Researcher: The target is a pirin N-terminal domain-containing protein from Bacteroidota: MTVKIIREKDQAKGAFAGGLILENKPIGFPQDGGKQKPYSNLFYWANAWSTNGGLIGEHPHKFFEIMSFVIEGEIEHYDNKFDRWLSLSKGDAQIIRAGNGITHAEKIKKNSRMFQIWFDPNVQETMSKSATYDDYKSADMNFFEKNGIAYKNFTGNGGPIQMDSEGVEINELTISKGEHRVTLSVDKTHSLYLIKGSIEIDKELLAENDFLIIEDESSINLNVNSEALVFMISSPKKLSHKSYSELVRF

The starting design is a 92-residue minibinder: DKNKKVEKLLKSIFKLMKKLEKLVQKLKKNGDDKELAEEIIKKIEKALEKIRKALKELEKNSDDDDIDVLLVILRIIEYIFEMAFDVQENLQ

The predicted pose of the binder on its target:
């Protein structure tokens, strides 16, 4: 069994806008102080929120695919390519394919929460490309049920989002109280963020904001103690290119 | 040989990056520490100078093996920009 749990207390913390935006980061930058380093083509995962609203000022990005997922409320994005603010509501997603460079800014509105997740595409192929973006509405995702679990697929299984990063499947799972079996590909690393509810896996109890990484399992059994909302990313265990982690390792 | 010079520079850069990680982490805990922020900026400048030297050594060597080294350097530069942004955010 290769299940790794990164409890909320062991995750890196962050703040922006003088504390108006707060974060916990199951996968943070090295200077953030968390326990989990990047793996697969998954580089960064922040859960960010604001009670009173906040602005992260304009800053540059290159090379990464940067995805935003609205978990609660509303956010706005600005980038210098389109020179405008664009709004996203609960359940919506945005992808920025940073390419050879882009600057952006973000507003997290009052009582709002989002994930920002960075993926590591093949930089040799993307570094000369101009940046692009796409916004996707929640209603356009692919909704289906499998083994009694309600899935919302953003990409990789009928969902609309096109990614440069290879082999990524992104799902939000709604799981009723009870026992459930989730089928998993043994060729992928599965990253799960518990947004809501309480789940037991292999006698380990997970609470809200806990994160887990699963490898080398064809399925897992979940005991769901209260209706759960889980964000799950499945990504390749082996990439066709060297990842950031592989390139900077000595 | 020439590949050993670049390797030495990369090892030195990584040691400096590890020091920077700890200093930025400390700044984020203590906030508004202008003396620490200034120390971090000086070390960032030192890291950029070592990167410049490594790039100059790579210019002497037109070799296909250099592509992996160039990709490492590009990622380090991007990481330095993220650290600089962290310093800016902590000084208001």
């Amino acid at each position: 069994m290769t299940v790794k749990i990164i409890r909320e207390k062991d995750q890196a913390k962050g703040a922006f806008a003088g504390g108006l935006i707060l974060e916990n980061k199951p996968i943070g930058f090295p200077q953030d102080g968390g326990k989990q380093k990047p793996y697969s083509n998954l580089f960064y995962w922040a859960n960010a929120w604001s009670t009173n609203g906040g602005l992260i000022g304009e800053h540059p990005h290159k090379f990464f695919e940067i995805m935003s997922f609205v978990i609660e409320g509303e956010i706005e994005h600005y980038d210098n390519k389109f020179d405008r603010w664009l709004s996203l509501s609960k359940g919506d997603a945005q992808i920025i394919r940073a390419g050879n460079g882009i600057t952006h800014a973000e507003k997290i509105k009052k009582n709002s929460r989002m994930f920002q997740i960075w993926f590591d595409p093949n930089v040799q192929e993307t570094m000369s490309k101009s940046a692009t973006y796409d916004d996707y509405k929640s209603a356009d995702m692919n909704f289906f049920e499998k083994n009694g679990i309600a899935y919302k697929n953003f990409t990789g299984n009928g969902g609309p989002i096109q990614m440069d990063s290879e082999g990524v499947e992104i799902n939000e799972l709604t799981i009723s109280k009870g026992e459930h079996r989730v089928t998993l590909s043994v060729d992928k690393t599965h990253s799960l963020y518990l947004i809501k509810g309480s789940i037991e896996i292999d006698k380990e109890l997970l609470a809200e904001n806990d994160f887990l990484i699963i490898e080398d399992e064809s399925s897992i059994n979940l005991n769901v103690n209260s209706e759960a909302l889980v964000f799950m990313i499945s990504s390749p265990k082996k990439l066709s290119h060297k990842s950031y982690s592989e390139l900077v390792r000595f | 040989d020439k590949n050993k010079k670049v390797e030495k520079l990369l090892k030195s850069i990584f040691k400096l990056m590890k020091k920077l990680e700890k200093l930025v982490q400390k700044l984020k805990k203590n906030g508004d520490d202008k003396e620490l922020a200034e120390e971090i900026i000086k070390k960032i400048e030192k890291a950029l100078e070592k990167i410049r030297k490594a790039l100059k050594e790579l210019e002497k060597n037109s070799d296909d093996d250099d592509i992996d080294v160039l990709l490492v350097i590009l990622r380090i530069i991007e990481y330095i920009f993220e650290m600089a942004f962290d310093v800016q955010e902590n000084l208001q």

Where do they meet?

Modeller: Binder helix 3 lies along a largely aromatic surface that includes target F16, F29, F63, F64 and Y244, and binder R75 forms a salt bridge with target D120. Helix 1 covers target P30 to G33 and V248. These structures and all the binding effects, however plausible, are only predictions. Each variant is compared with the template, the best design so far.

Researcher: What do the binder substitutions E78I and Y79F do, both in helix 3?

Modeller: Computed binding goes down. In the template, E78 rests against target F64, while Y79 touches target P30 and hydrogen-bonds to Q31. The variant loses a charge and a hydroxyl, but it has no reliable pose to show which matters.

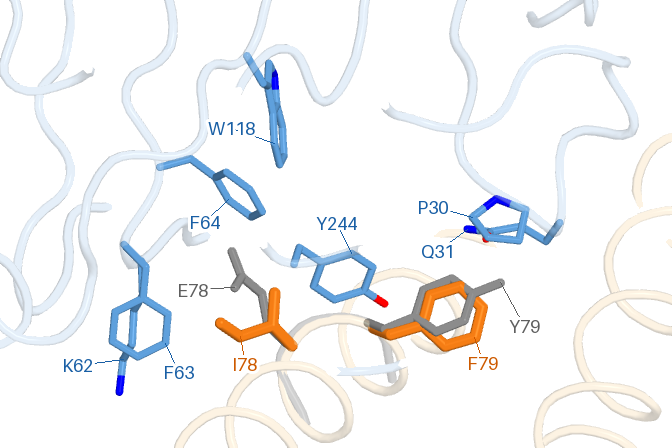
Y79F and E78I overlaid on the template's pose near target P30, Q31, F63 and F64, with old side chains gray, new ones orange and target residues blue. Only one of the repeated predictions is pictured each time, with dashes for its possible hydrogen bonds; some don't hold up in repeat predictions, and the text doesn't count them.

Researcher: And V72L with M83Y?

Modeller: This variant is less likely to bind, by the model. V72 sits against target L247, and M83 against target Q31. Both replacements are larger and might crowd these spots, though the variant's placement is too uncertain to tell.

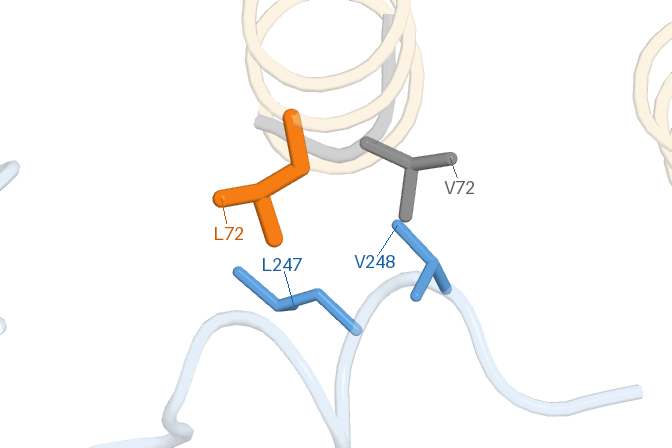
V72L overlaid on the template's pose beside target L247 and V248.

Researcher: What about Q25L, L71Y and E78P?

Modeller: The combination is computed to be unfavorable. The original residues touch target G33, Q124 and F64, respectively, and no trustworthy pose emerges for the new ones. Proline lacks a backbone NH and could disrupt helix 3, but its effect isn't isolated.

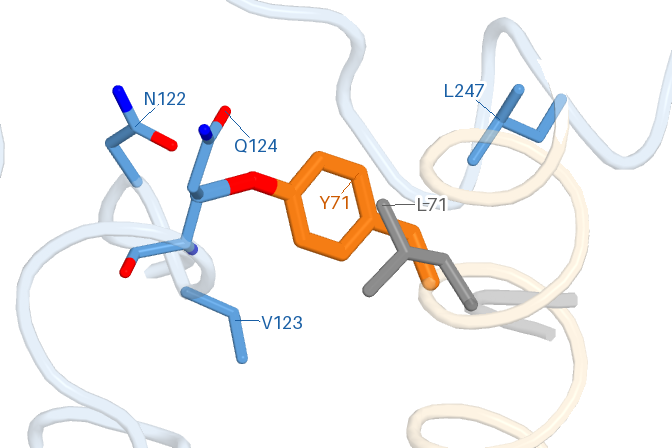
L71Y near target V123, Q124 and L247.

Researcher: How do K28H, Y79H and E82I fare?

Modeller: They are predicted to strengthen binding, and this variant becomes the template. I82 keeps the contact with target F29 and adds W118, aromatic neighbours that plausibly suit a hydrocarbon better than a carboxylate. H79 still hydrogen-bonds to target Q31 and now to Y244 too. In helix 1, H28 gives up lysine's salt bridge with target D32 but escapes the like charge of target K25. Any of these could contribute.

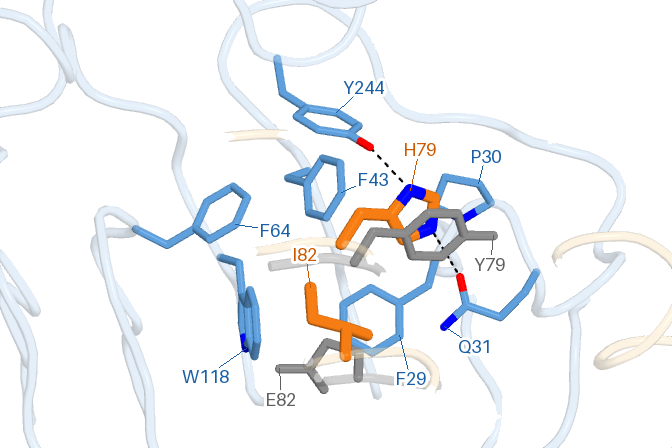
Y79H and E82I among target F29, Q31, W118 and Y244.

Researcher: What happens with L71F and E78I?

Modeller: Computed binding drops sharply, and the pose becomes unreliable. In the template, L71 lies against target Q124 and M127, and E78 along target K62, F63 and F64. Every variant replacing E78 has lost ground, suggesting that glutamate suits this spot near a lysine, although it is never changed alone.

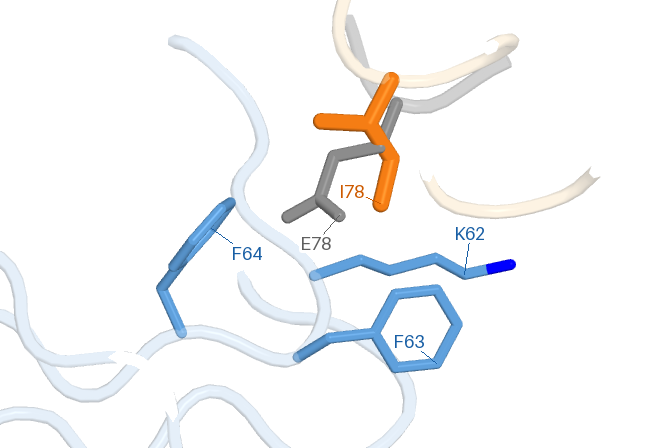
E78I beside target K62, F63 and F64.

Researcher: And I67T, V72I and H79F?

Modeller: By the model this variant is more likely to bind, so it is the new template. F79 trades histidine's hydrogen bonds for broader packing against target F29, P30, Q31, F43 and Y244. I72 keeps the contact with target L247, and position 67 only grazes target Q124 either way. Better filling of the aromatic pocket is a plausible cause, which also casts more suspicion on E78I than on Y79F in their earlier pairing.

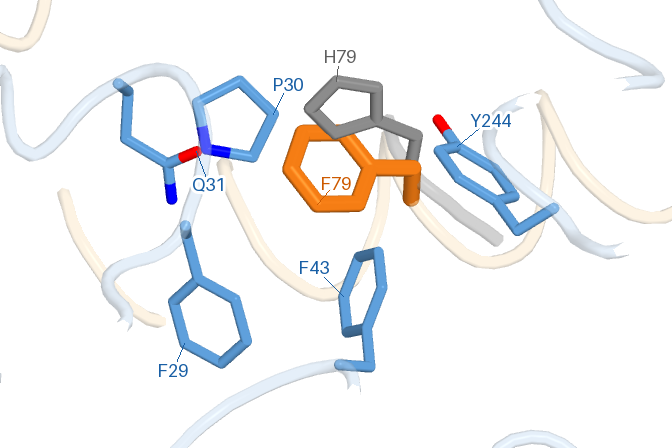
H79F surrounded by target F29, P30, Q31, F43 and Y244.

Researcher: What comes of L70I and F81E, in helix 3?

Modeller: Computed binding goes up, and both are carried forward. Neither position touches the target consistently, before or after, so direct contacts don't explain it. Elsewhere, binder H28 gains a hydrogen bond to the backbone of target Q31, and binder D68 one to target Q124, while some packing shifts. The binder may simply sit a little differently.

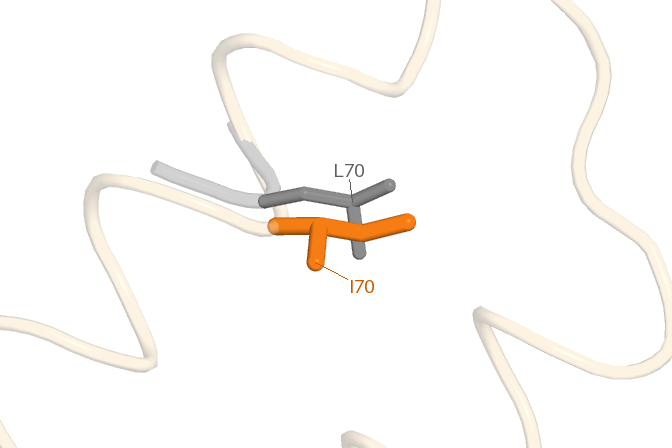
L70I, with no target residue close enough to be drawn.

Researcher: How about E21A and E89M?

Modeller: The pair is predicted to weaken binding. Position 21 shifts from target P30 to Q31. M89 keeps touching target F16 and adds I56, but loses glutamate's hydrogen bond to the backbone of target A17. The added greasy contact may not repay that loss, though A21 could also be responsible.

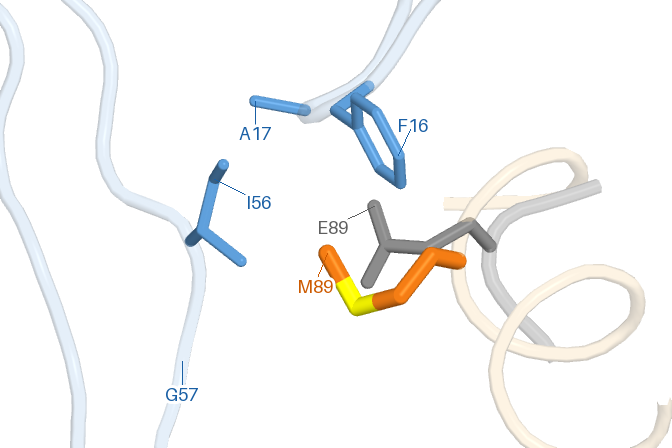
E89M near target F16, A17, I56 and G57.

Researcher: And Q25M with I76F?

Modeller: Computed binding is about the same, so the template stays. M25 still touches target Q31 but loses glutamine's hydrogen bond to the backbone of P30. F76 reaches beyond target V248 to Y244 and F250, while binder R75 and E78 lose some packing. Gains and losses may cancel.

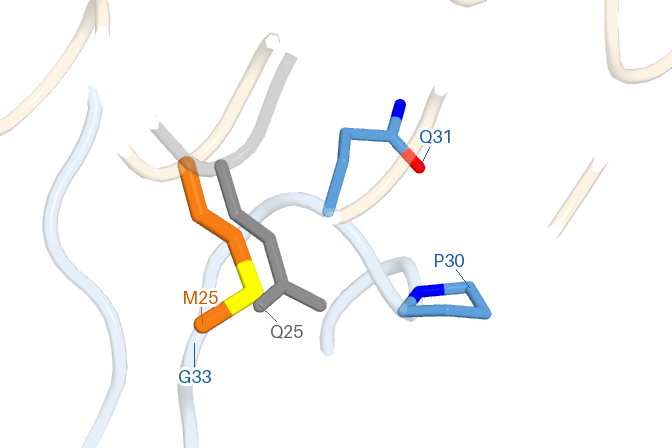
Q25M beside target P30, Q31 and G33.

Researcher: What do L10V and E89R do?

Modeller: They make the binder less likely to bind, by the model. The shorter V10 no longer holds contact with target F250. R89 stays against target F16 but, like methionine, loses the hydrogen bond to A17. Binder F85 also slips off F16, so both ends of the interface may suffer.

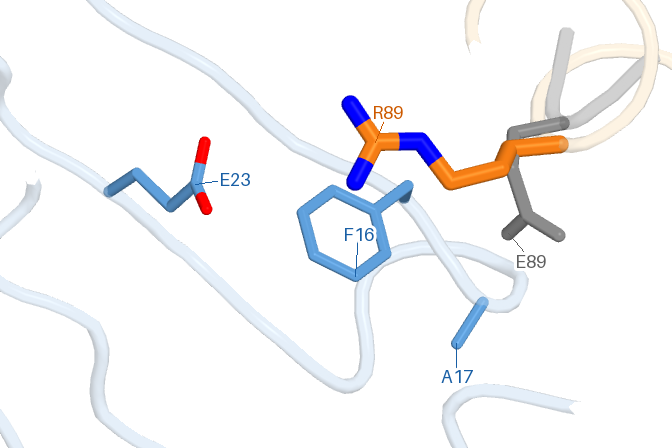
E89R near target F16, A17 and E23.

Researcher: What about R75G, I82Y and E89D?

Modeller: Together they are computed to be unfavorable. G75 makes a backbone hydrogen bond to target Y244, but arginine's salt bridge with D120 and its packing on F63, V123 and Y244 are gone. Glycine also tends to destabilize helices. Y82 keeps target F29 but loses W118. D89 preserves the contacts with target F16 and A17, so the other two substitutions are likelier causes.

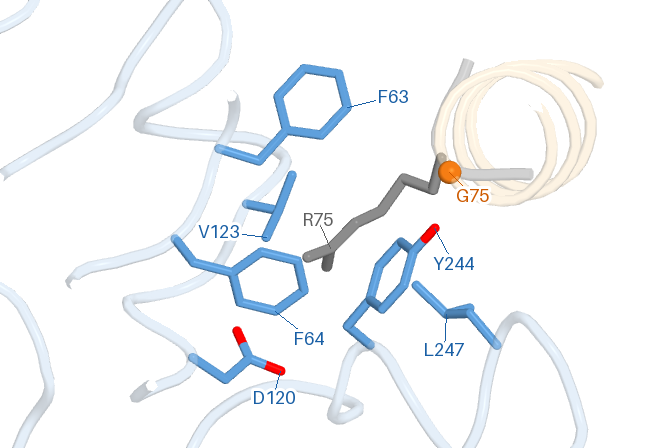
R75G near target F63, D120, V123 and Y244.

Researcher: And R75S, F79W and I82L?

Modeller: These are predicted to weaken binding greatly. S75 contacts target Y244 but again forfeits the D120 salt bridge, and L82 keeps target W118 while losing F29. The bulky W79 spreads to target P30, Q31 and F250, yet binder Q25, H28 and D68 all lose hydrogen bonds. A larger ring and a missing arginine may together unseat the binder.

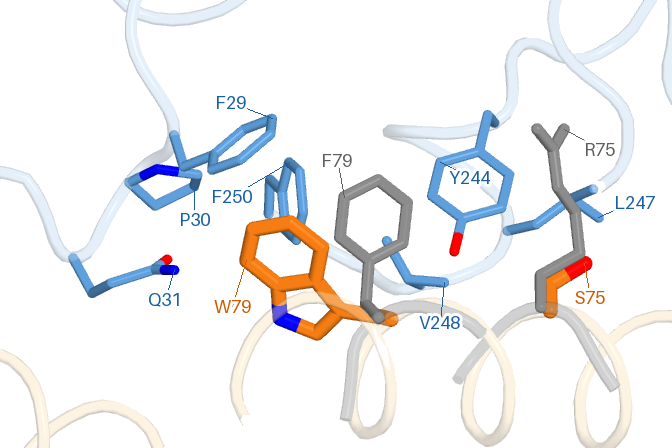
F79W and R75S near target F29, P30, Y244 and F250.

Researcher: How do L10Q and L71I compare?

Modeller: Computed binding is essentially unchanged, and the template is kept. Q10 reaches target F250 as leucine does, and I71 retains target Q124 and M127. Length may matter more than polarity at position 10, and position 71 appears to accept a similarly sized aliphatic residue.

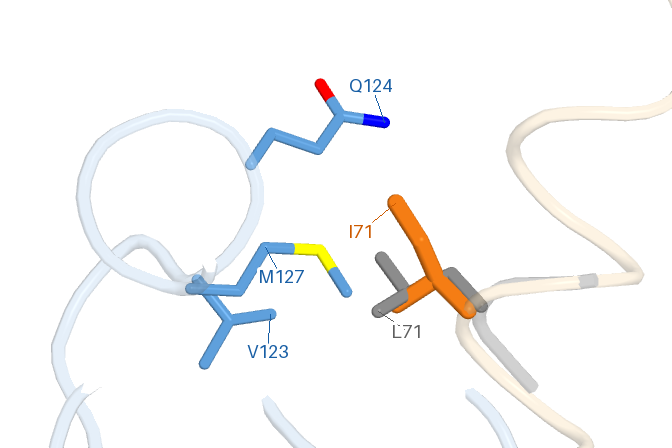
L71I beside target V123, Q124 and M127.

Researcher: What happens with I76V and F79M?

Modeller: This variant is more likely to bind, by the model, and takes over as the template. M79 keeps target F43 and Y244 and exchanges F29 for F64. The smaller V76 only brushes target Y244 and V248, where isoleucine packed against V248. Binder L71 gains target V123, though binder D86 loses its hydrogen bond to target Q31. Flexible methionine may fit the pocket better than a rigid ring, but the substitutions aren't separated.

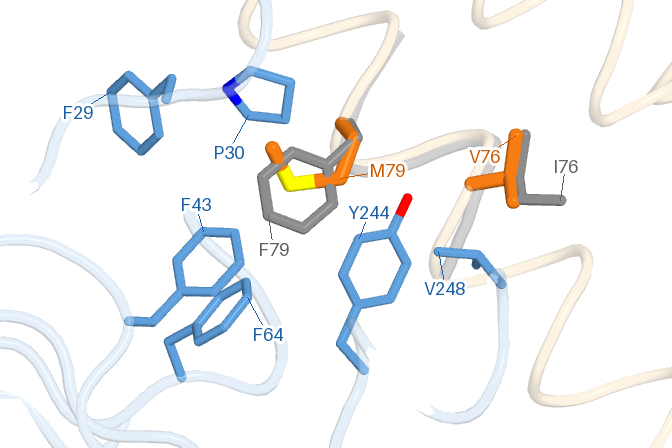
F79M and I76V among target F43, F64, Y244 and V248.

Researcher: And F14L with Q25R, in helix 1?

Modeller: The pair is computed to be neutral, so it isn't adopted. L14 covers target V248 and F250 as phenylalanine does. R25 reproduces glutamine's hydrogen bond to the backbone of target P30 and its packing on Q31 and G33.

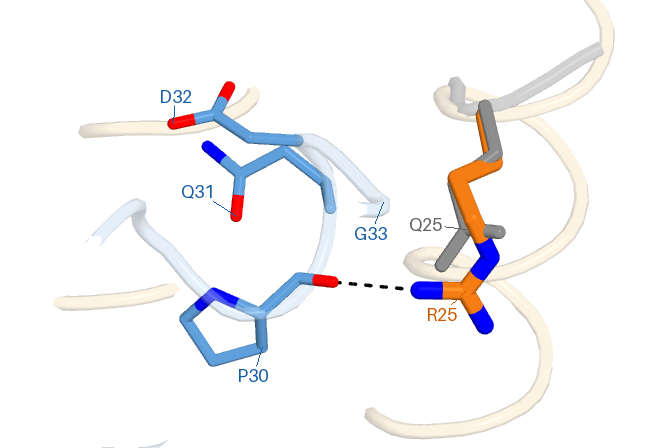
Q25R beside target P30, Q31, D32 and G33.

Researcher: Which design is best overall?

Modeller: The one carrying K28H, I67T, L70I, V72I, I76V, Y79M, F81E and E82I relative to the start. Its computed binding is far higher, and its predicted interface is confident. Its sequence is: DKNKKVEKLLKSIFKLMKKLEKLVQKLHKNGDDKELAEEIIKKIEKALEKIRKALKELEKNSDDDDTDVILIILRVIEMIEIMAFDVQENLQ

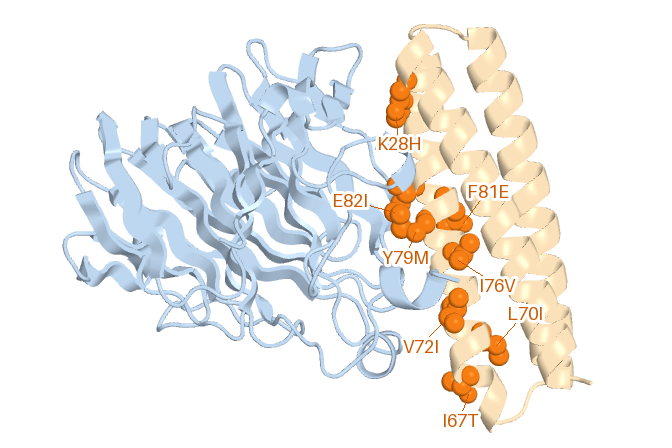
The final complex, with the target pale blue, the binder pale orange and side chains that differ from the start as orange spheres.

Researcher: So what does this target want from a binder?

Modeller: The predictions favor a helix with hydrophobic side chains at its centre: methionine at 79 against target F43, F64 and Y244, isoleucine at 82 against target F29 and W118, and aliphatic residues at 71 and 72. Binder L74 and F85 also pack against target aromatics, though neither is varied.

Around these, the predictions favor arginine at 75 for target D120, glutamate at 78 beside target K62, and an acidic residue at 89 to hydrogen-bond with the backbone of target A17. Helix 1 supports this by covering target P30, Q31, V248 and F250, and tolerates some variation at 10, 14 and 25.

They disfavor shortening R75, replacing E78 with isoleucine or proline, methionine or arginine at 89, rings at 71 and tryptophan at 79. Since every variant combines substitutions, each of these preferences is an inference.